User: The target is a four helix bundle protein from Bacteroidota, possibly just one domain of it, and the binder is a nanobody.

Target sequence: MAKLRDIKNEVNYLIYEVISDCNTFMSIHPDKKDKAVKLVEEAVKLRNNLIQKINHPTETSSKYFKDLRTDLINGADKIFEKLRKLIK

Starting nanobody: QVKLEESGGGLVQAGGSLRLSCAASGSVSSILKTGWFRQAPGKEREFVADIGSTRGMTYYADSVKGRFTIYRDNYKNTVYLQMNSLKPEDTAVYYCNALLFEDFKDYWGQGTQVTVSS

The two are predicted to dock like this:
């Protein structure tokens, strides 16, 4: 039983946390703003791709939506890691 | 909507330590991140540190990096700021801040005074 509104909220919640972290980074390191803006763009692309797959599923299985959650987590974590490297 | 209550401020000598607490109540599941800002008299409010809700990523202003540590307890409703090696320039009112997902608004506590004497 996957509620489409719930998975969309999960996507938006994690992506907005990524974007918020990018905004904090830009406020601390304005000299690296261009790099952080690119990470915001990556986050928006990830969000839009996942929302499109939620709205137009190719399967009705619980595995399909479990895989989307995995893609969300992995995609967001890659962006977080890129941001962590910019801090160093 | 959330309510944030700070505690743990006070007077301490330079080189000393304090731990600030920020207890959140209300729509706490909506919090994207919680952090600390500070404002000294006649100065703009400045970022100190924050911590994210899902991955616990932390960010620090350069002026406090290495001396301050932000962390969350098991409740996820209380965020702490451990302040070590305090300097007179750390003297300020410290404000807890939370950013909520539902309305993208910042919520603020009432502030707690930290005074570092030399």
């Amino acid at each position: 039983m996957a509620k489409l509104r719930d998975i969309k909220n999960e996507v938006n919640y994690l992506i907005y946390e990524v974007i918020s972290d990018c905004n904090t980074f830009m406020s601390i390191h304005p000299d690296k703003k261009d790099k952080a803006v690119k990470l915001v763009e990556e986050a928006v692309k990830l969000r839009n791709n996942l929302i499109q797959k939620i709205n137009h599923p190719t399967e009705t299985s619980s595995k399909y939506f479990k895989d989307l959650r995995t893609d969300l987590i992995n995609g967001a974590d890659k962006i977080f890691e890129k941001l962590r490297k910019l801090i160093k | 909507q959330v309510k944030l209550e700070e505690s743990g401020g006070g007077l301490v000598q330079a080189g000393g330590s304090l731990r600030l607490s920020c207890a959140a109540s209300g729509s706490v599941s909506s919090i994207l991140k919680t952090g600390w800002f500070r404002q000294a008299p006649g100065k703009e409010r400045e970022f100190v540190a924050d911590i994210g809700s899902t991955r616990g990523m932390t960010y620090y202003a350069d002026s406090v990096k290495g001396r301050f540590t932000i962390y969350r307890d098991n409740y996820k409703n209380t965020v702490y700021l451990q302040m070590n090696s305090l300097k007179p320039e750390d003297t300020a009112v410290y404000y807890c801040n939370a950013l909520l997902f539902e309305d993208f608004k910042d919520y603020w506590g009432q502030g707690t005074q930290v005074t570092v004497s030399s």

What is the site like?

Advisor: It is mostly helical, combining target aromatics such as Tyr13, Tyr16 and Phe80 with the charged Glu17, Asp21, Asp77 and Arg84. Numbering is sequential along each chain, without an antibody scheme. Nothing here has been made or measured: all structures and outcomes are computed.

User: With the starting nanobody as the baseline, what does mutating phenylalanine 101 to arginine do?

Advisor: Predicted affinity falls sharply. The binder's Phe101, in CDR3, rests against the target's Asn12, Tyr13 and Tyr16, whereas the variant has no reliable pose. A flexible, charged chain probably replaces a ring poorly beside these tyrosines.

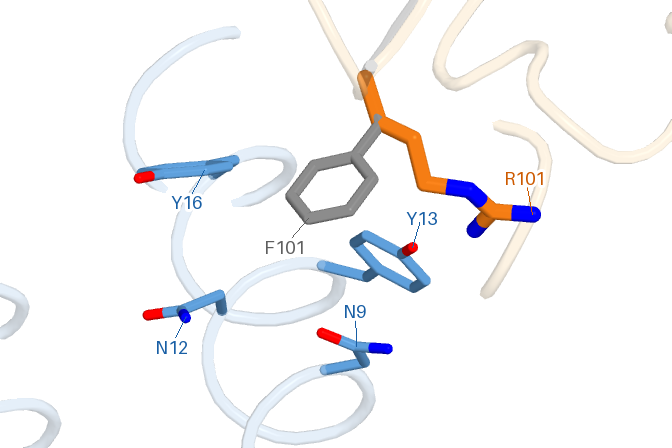
Phenylalanine 101 to arginine near target Asn12, Tyr13 and Tyr16, with the old side chain gray, the new one orange and target residues blue. Only one of the repeated predictions is pictured each time, with dashes for its possible hydrogen bonds; the discussion ignores those that don't recur across predictions.

User: And phenylalanine 101 to tyrosine?

Advisor: This variant is inferior by the score. The ring keeps the same three partners, but the binder's Asp50 loses its hydrogen bond to target Thr24 and sits near the like-charged Asp21. The added hydroxyl may shift the overall fit, so Phe101 stays.

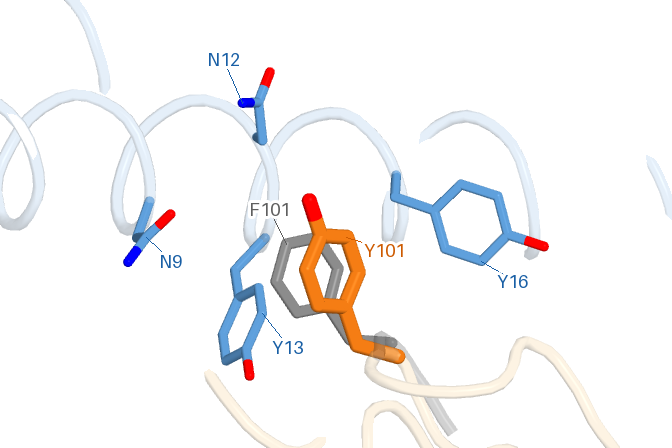
Phenylalanine 101 to tyrosine, with target Asn12, Tyr13 and Tyr16.

User: What about glycine 52 to leucine with phenylalanine 101 to methionine?

Advisor: Predicted binding is much weaker, and no dependable pose emerges. The binder's Gly52, in CDR2, only grazes target Glu17. Leucine might crowd that loop, or methionine might miss the ring's packing, but the pair cannot separate these effects.

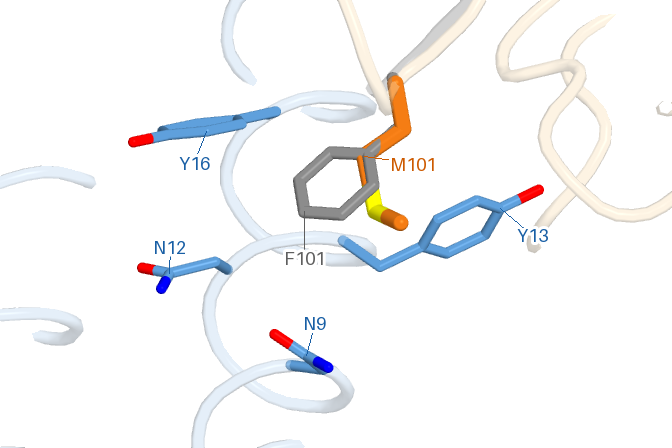
Phenylalanine 101 to methionine, overlaid on the earlier design's pose, with target Asn12, Tyr13 and Tyr16.

User: How does serine 29 to phenylalanine fare?

Advisor: Predicted affinity is essentially unchanged. Either side chain at this CDR1 position only brushes target Tyr13, so the ring seems to find nothing to cover. The baseline stands.

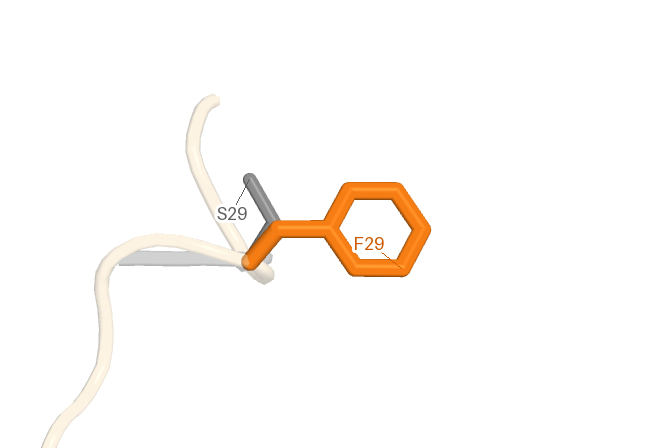
Serine 29 to phenylalanine, with no target residue near enough to draw.

User: Suppose serine 29 to aspartate comes with tyrosine 59 to leucine?

Advisor: Predicted affinity rises, and both mutations enter the baseline. The binder's Asp29 remains marginal to target Tyr13. In CDR2, Tyr59 hydrogen-bonds to the target's Asp21 and packs against Asp21, Thr24, Leu83 and Ile87. Leucine gives up the bond and Leu83 but reaches Phe25 and Ile28, while the binder's Met57 picks up Leu83. A better hydrophobic fit is plausible, though neither mutation is isolated.

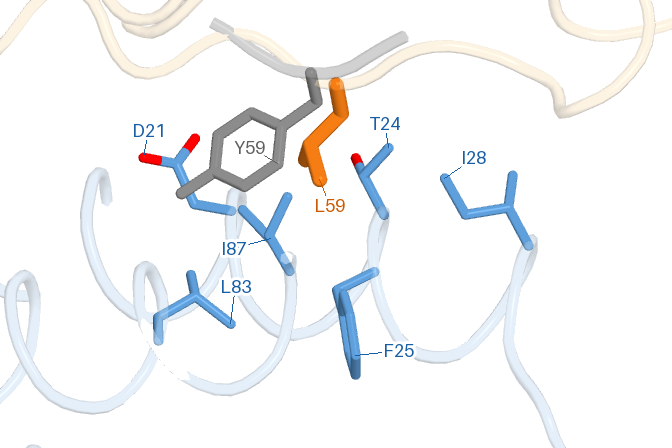
Tyrosine 59 to leucine, with target Asp21, Thr24, Phe25, Ile28, Leu83 and Ile87.

User: What happens with leucine 32 to phenylalanine?

Advisor: The variant is far inferior by the score. The binder's Leu32, in CDR1, lies against target Tyr13 and Glu17. Phenylalanine keeps both and adds Ser20, and the binder's Lys33 gains a salt bridge to target Asp21. These gains do not explain the loss, although the ring may be too bulky here.

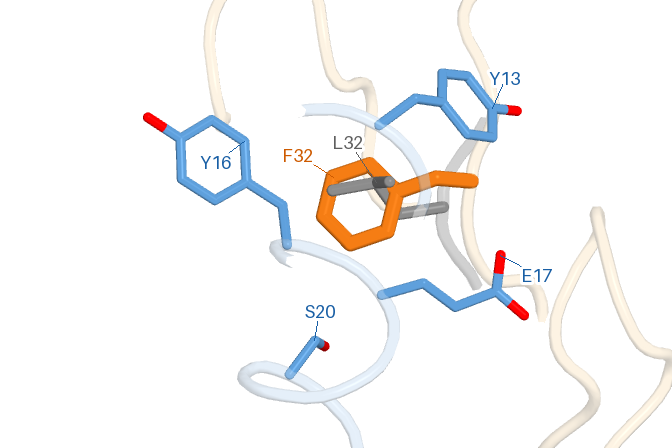
Leucine 32 to phenylalanine, with target Tyr13, Tyr16, Glu17 and Ser20.

User: And methionine 57 to phenylalanine?

Advisor: Predicted binding is stronger, making this the baseline. Both side chains at this CDR2 position touch the target's Asp21, Phe80, Leu83, Arg84 and Ile87, while the binder's Thr54 loses packing on target Tyr13 and Glu17. The contacts show no clear cause, but a less flexible hydrophobic group may cost less to hold in place.

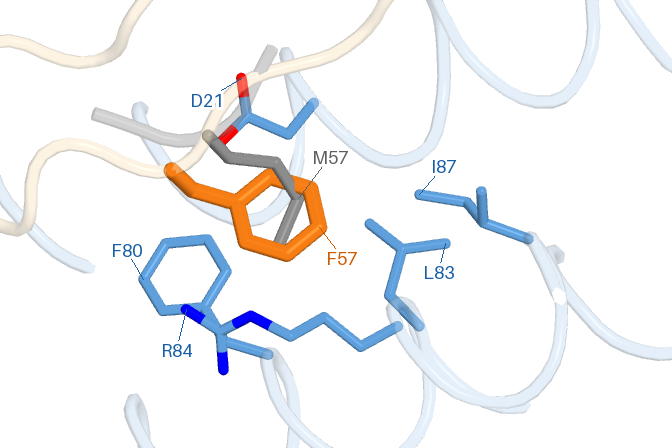
Methionine 57 to phenylalanine, with target Asp21, Phe80, Leu83, Arg84 and Ile87.

User: What does leucine 59 to isoleucine give?

Advisor: It is superior by the score and carries forward. In the current baseline, the binder's Leu59 touches target Asp21, Thr24 and Ile87, and isoleucine keeps only the first two. Added contact cannot explain the gain; branching nearer the backbone may suit the local strand.

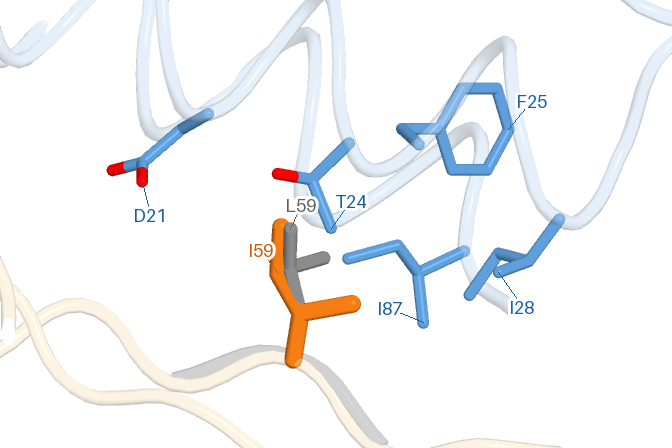
Leucine 59 to isoleucine, with target Asp21, Thr24, Phe25, Ile28 and Ile87.

User: How about isoleucine 31 to asparagine?

Advisor: Predicted affinity falls steeply. The binder's Ile31 makes a backbone hydrogen bond to target Tyr13, which asparagine hardly reaches. The binder's Asp29 loses a backbone bond it has acquired to that tyrosine, and Leu32 comes away from target Tyr13 and Glu17. New contacts from CDR2 and CDR3 apparently do not compensate, suggesting that isoleucine holds CDR1 in shape.

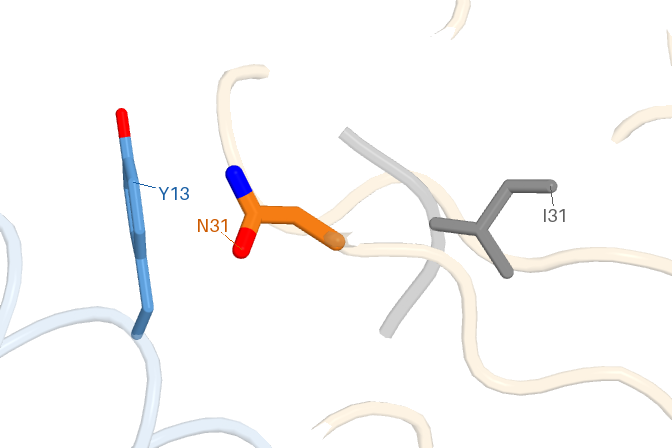
Isoleucine 31 to asparagine, with target Tyr13.

User: What about phenylalanine 57 to isoleucine?

Advisor: Predicted affinity rises, and Ile57 joins the baseline. It keeps the target's Asp21, Phe80 and Arg84 while releasing Leu83 and Ile87. The binder's Thr54 trades target Leu14 for Tyr13 and Glu17, and its Asp50 regains the bond to Thr24 and escapes the close approach to Asp21. Although binder Asp29 loses its backbone bond, the compact side chain may let CDR2 settle better.

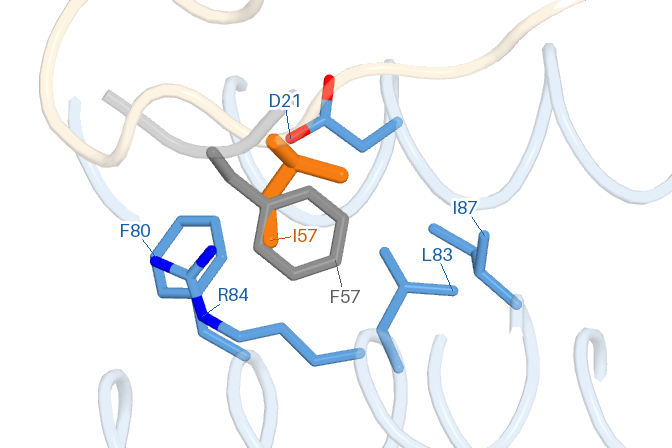
Phenylalanine 57 to isoleucine, with target Asp21, Phe80, Leu83, Arg84 and Ile87.

User: And serine 30 to leucine together with glycine 56 to arginine?

Advisor: Predicted binding is about the same, so neither is kept. Before and after, binder position 30 merely skims target Tyr13, and position 56 skims Glu17 and Arg84. Both side chains probably point largely away from the interface.

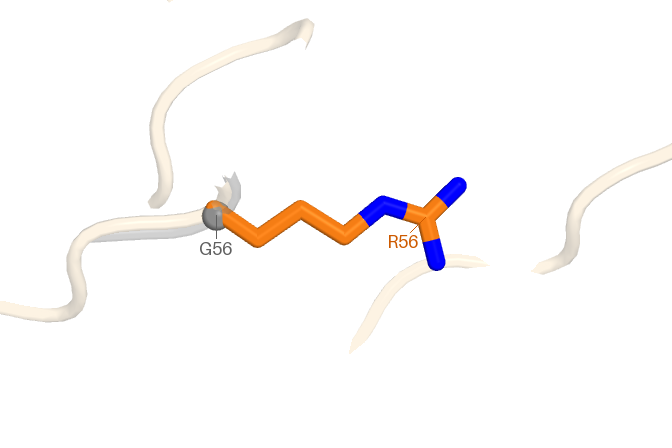
Glycine 56 to arginine, with no target residue within drawing range.

User: What does arginine 55 to leucine do?

Advisor: Predicted binding is far weaker. The binder's Arg55, in CDR2, forms a salt bridge with target Asp77, lies against Phe80 and makes backbone hydrogen bonds with Glu17 and Arg84. Leucine retains only the Glu17 bond and packs on Leu14 and Ala76, evidently a poor exchange for the charge pair. The binder's Asp50 also loses its bond to target Thr24.

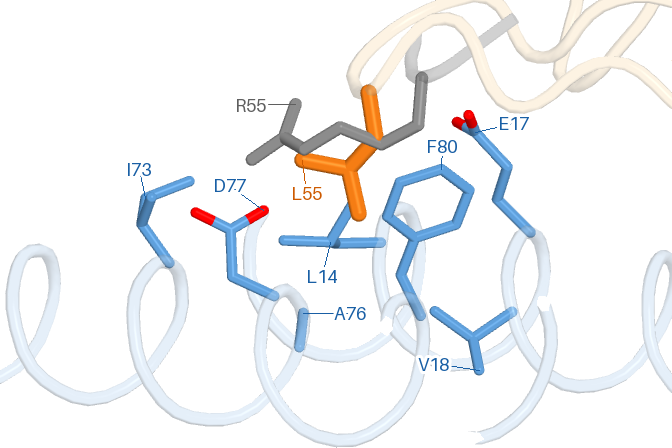
Arginine 55 to leucine, with target Leu14, Glu17, Ala76, Asp77 and Phe80.

User: And arginine 55 to glutamine?

Advisor: Predicted affinity falls, though less than with leucine. Glutamine preserves both backbone bonds and the packing on target Phe80, but lacks the Asp77 salt bridge, and binder Asp50 again loses Thr24. This suggests that a long polar chain does part of the job and positive charge adds to it.

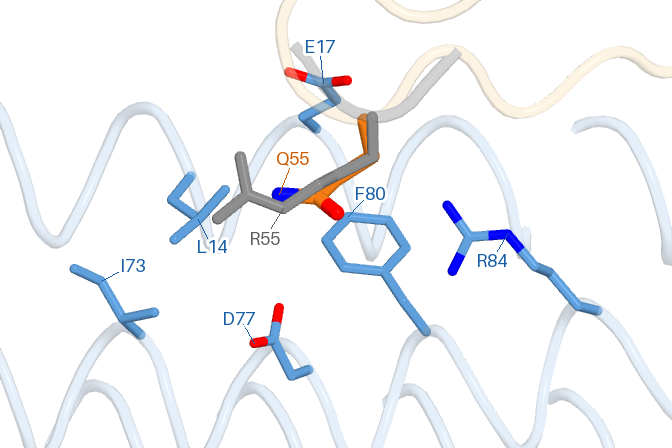
Arginine 55 to glutamine, with target Glu17, Asp77, Phe80 and Arg84.

User: How does glycine 56 to lysine with isoleucine 59 to threonine fare?

Advisor: It is greatly inferior by the score, with no trustworthy pose. In this baseline, the binder's Ile59 covers target Asp21, Thr24, Phe25, Ile28 and Ile87, while Gly56 is peripheral. Since position 56 accepts arginine in another pair, polar threonine on this largely hydrophobic patch is the likelier cause, though unproven.

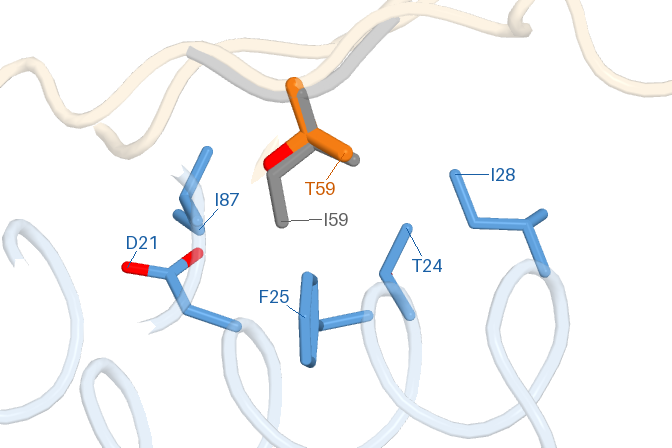
Isoleucine 59 to threonine, overlaid on the earlier design's pose, with target Asp21, Thr24, Phe25, Ile28 and Ile87.

User: What about serine 53 to asparagine plus threonine 54 to tyrosine?

Advisor: Predicted affinity falls a long way. Both CDR2 positions keep their backbone bonds to target Glu17, and asparagine adds a hydrogen bond to Tyr13. Tyrosine reaches the target's Leu14, Ile73, Phe80 and Asp77, but forfeits threonine's side-chain bond to Glu17 and its packing on Tyr13 and Glu17. The binder's Arg55 also loses its Glu17 bond. Together, the larger residues may disturb the loop's hold on that glutamate.

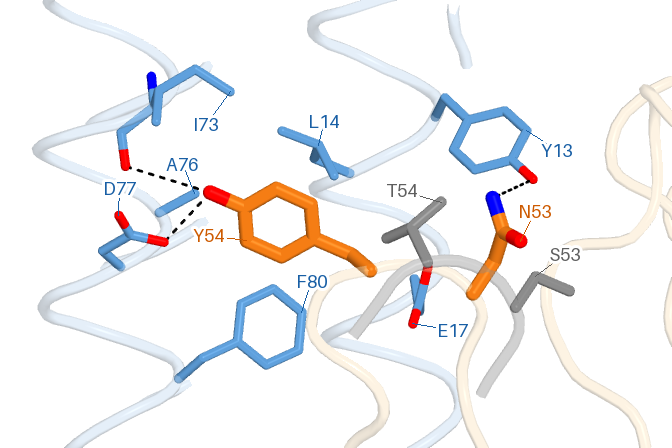
Serine 53 to asparagine and threonine 54 to tyrosine, with target Tyr13, Leu14, Glu17, Ile73, Asp77 and Phe80.

User: And aspartate 50 to phenylalanine?

Advisor: Predicted binding is much weaker. The binder's Asp50, in CDR2, hydrogen-bonds to target Thr24, whereas the ring only presses against Asp21 and Thr24. The binder's Lys33 loses its hold on target Ser20, and Arg55 its bond to Glu17. Aspartate may help organize a polar network that a ring cannot support.

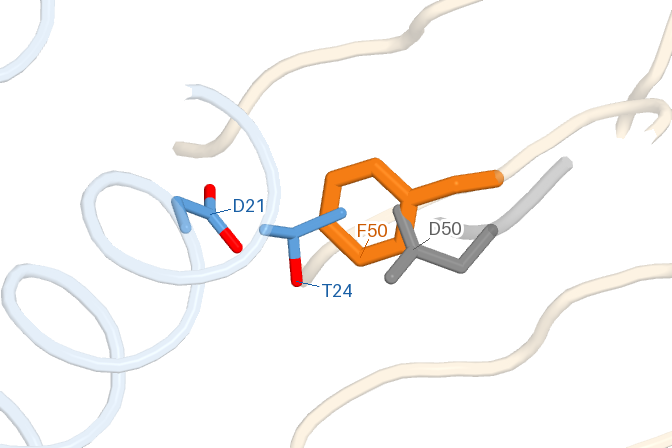
Aspartate 50 to phenylalanine, with target Asp21 and Thr24.

User: What happens with lysine 33 to leucine and aspartate 50 to glutamine?

Advisor: The pair is far inferior by the score and yields no credible pose. The binder's Lys33, in CDR1, packs on target Ser20 and hydrogen-bonds to its backbone and to Thr24, which is also Asp50's partner. Leucine's side chain cannot make such bonds and glutamine changes reach and charge, so either could be responsible.

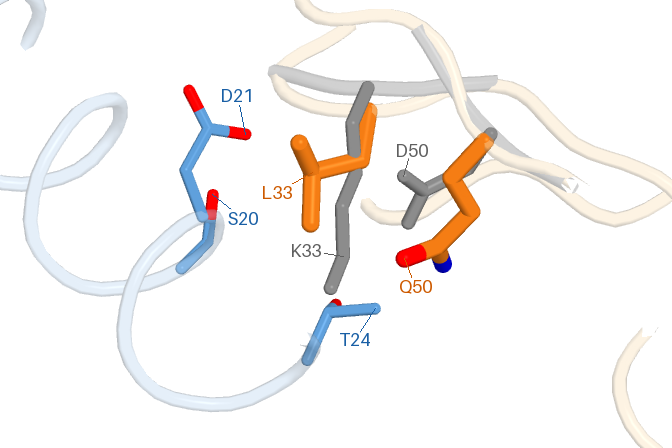
Lysine 33 to leucine and aspartate 50 to glutamine, overlaid on the earlier design's pose, with target Ser20, Asp21 and Thr24.

User: How about leucine 32 to methionine with arginine 55 to serine?

Advisor: Predicted affinity falls heavily, and the pose is unresolved. The binder's Leu32 normally lies against target Tyr13, Tyr16 and Glu17. Serine cannot replace Arg55's salt bridge to target Asp77, which fits the other losses at that position, but methionine's share is unknown.

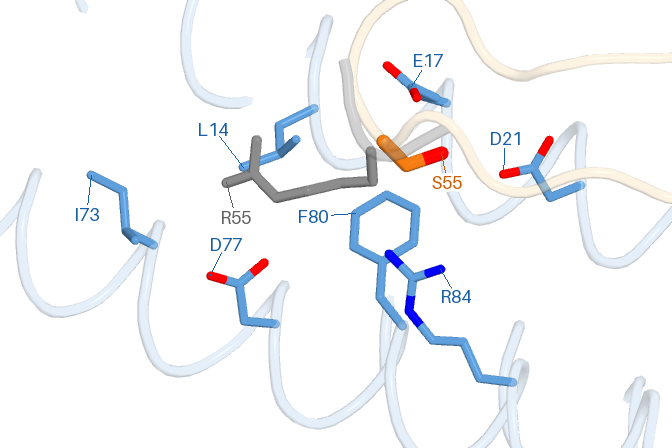
Arginine 55 to serine, overlaid on the earlier design's pose, with target Glu17, Asp77, Phe80 and Arg84.

User: And aspartate 50 to glycine?

Advisor: Predicted binding is far weaker, with no convincing pose. Glycine removes the side chain that bonds to target Thr24 and may loosen the backbone. Since both a ring and no side chain fare badly, aspartate's polar group probably matters.

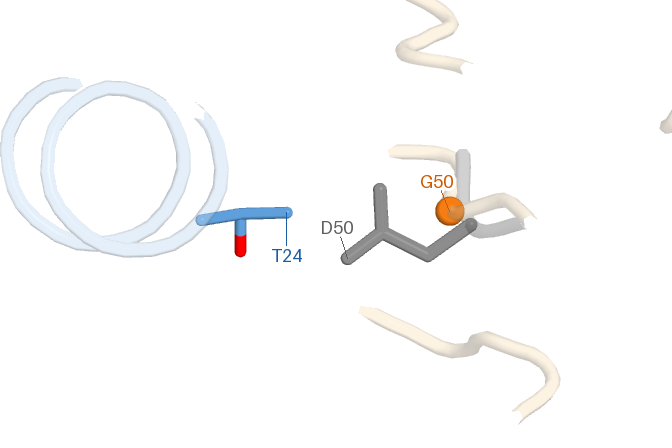
Aspartate 50 to glycine, with target Thr24.

User: Which design is best overall?

Advisor: It is the baseline carrying serine 29 to aspartate, methionine 57 to isoleucine and tyrosine 59 to isoleucine. It is far superior to the start by the score, and its predicted interface is confident.

Final nanobody: QVKLEESGGGLVQAGGSLRLSCAASGSVDSILKTGWFRQAPGKEREFVADIGSTRGITIYADSVKGRFTIYRDNYKNTVYLQMNSLKPEDTAVYYCNALLFEDFKDYWGQGTQVTVSS

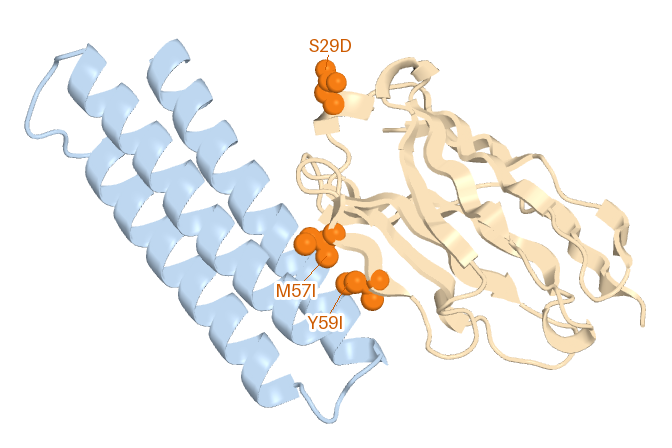
The final complex, with the target pale blue, the binder pale orange and side chains that differ from the start as orange spheres.

User: What does this target want from a binder?

Advisor: The predictions favor compact, branched hydrophobic residues at binder positions 57 and 59, facing the target's Phe80 and its Phe25, Ile28 and Ile87 patch. Around target Tyr13 and Tyr16, they favor the binder's Ile31, Leu32 and Phe101. They also favor preserving the polar pairings: binder Arg55 with target Asp77, binder Ser53 and Thr54 with target Glu17, and binder Lys33 and Asp50 around target Ser20 and Thr24. Framework Phe47 and CDR3 Phe104 add packing but are never varied, while binder positions 29, 30 and 56 appear tolerant.

The predictions argue against a ring at binder position 32, added polarity at 31 or 101, and removing the charges at 50 or 55. Less certainly, because the mutations come in pairs, they disfavor extra bulk at 52 to 54 and a polar residue at 59. More contacts alone do not mean stronger predicted binding here.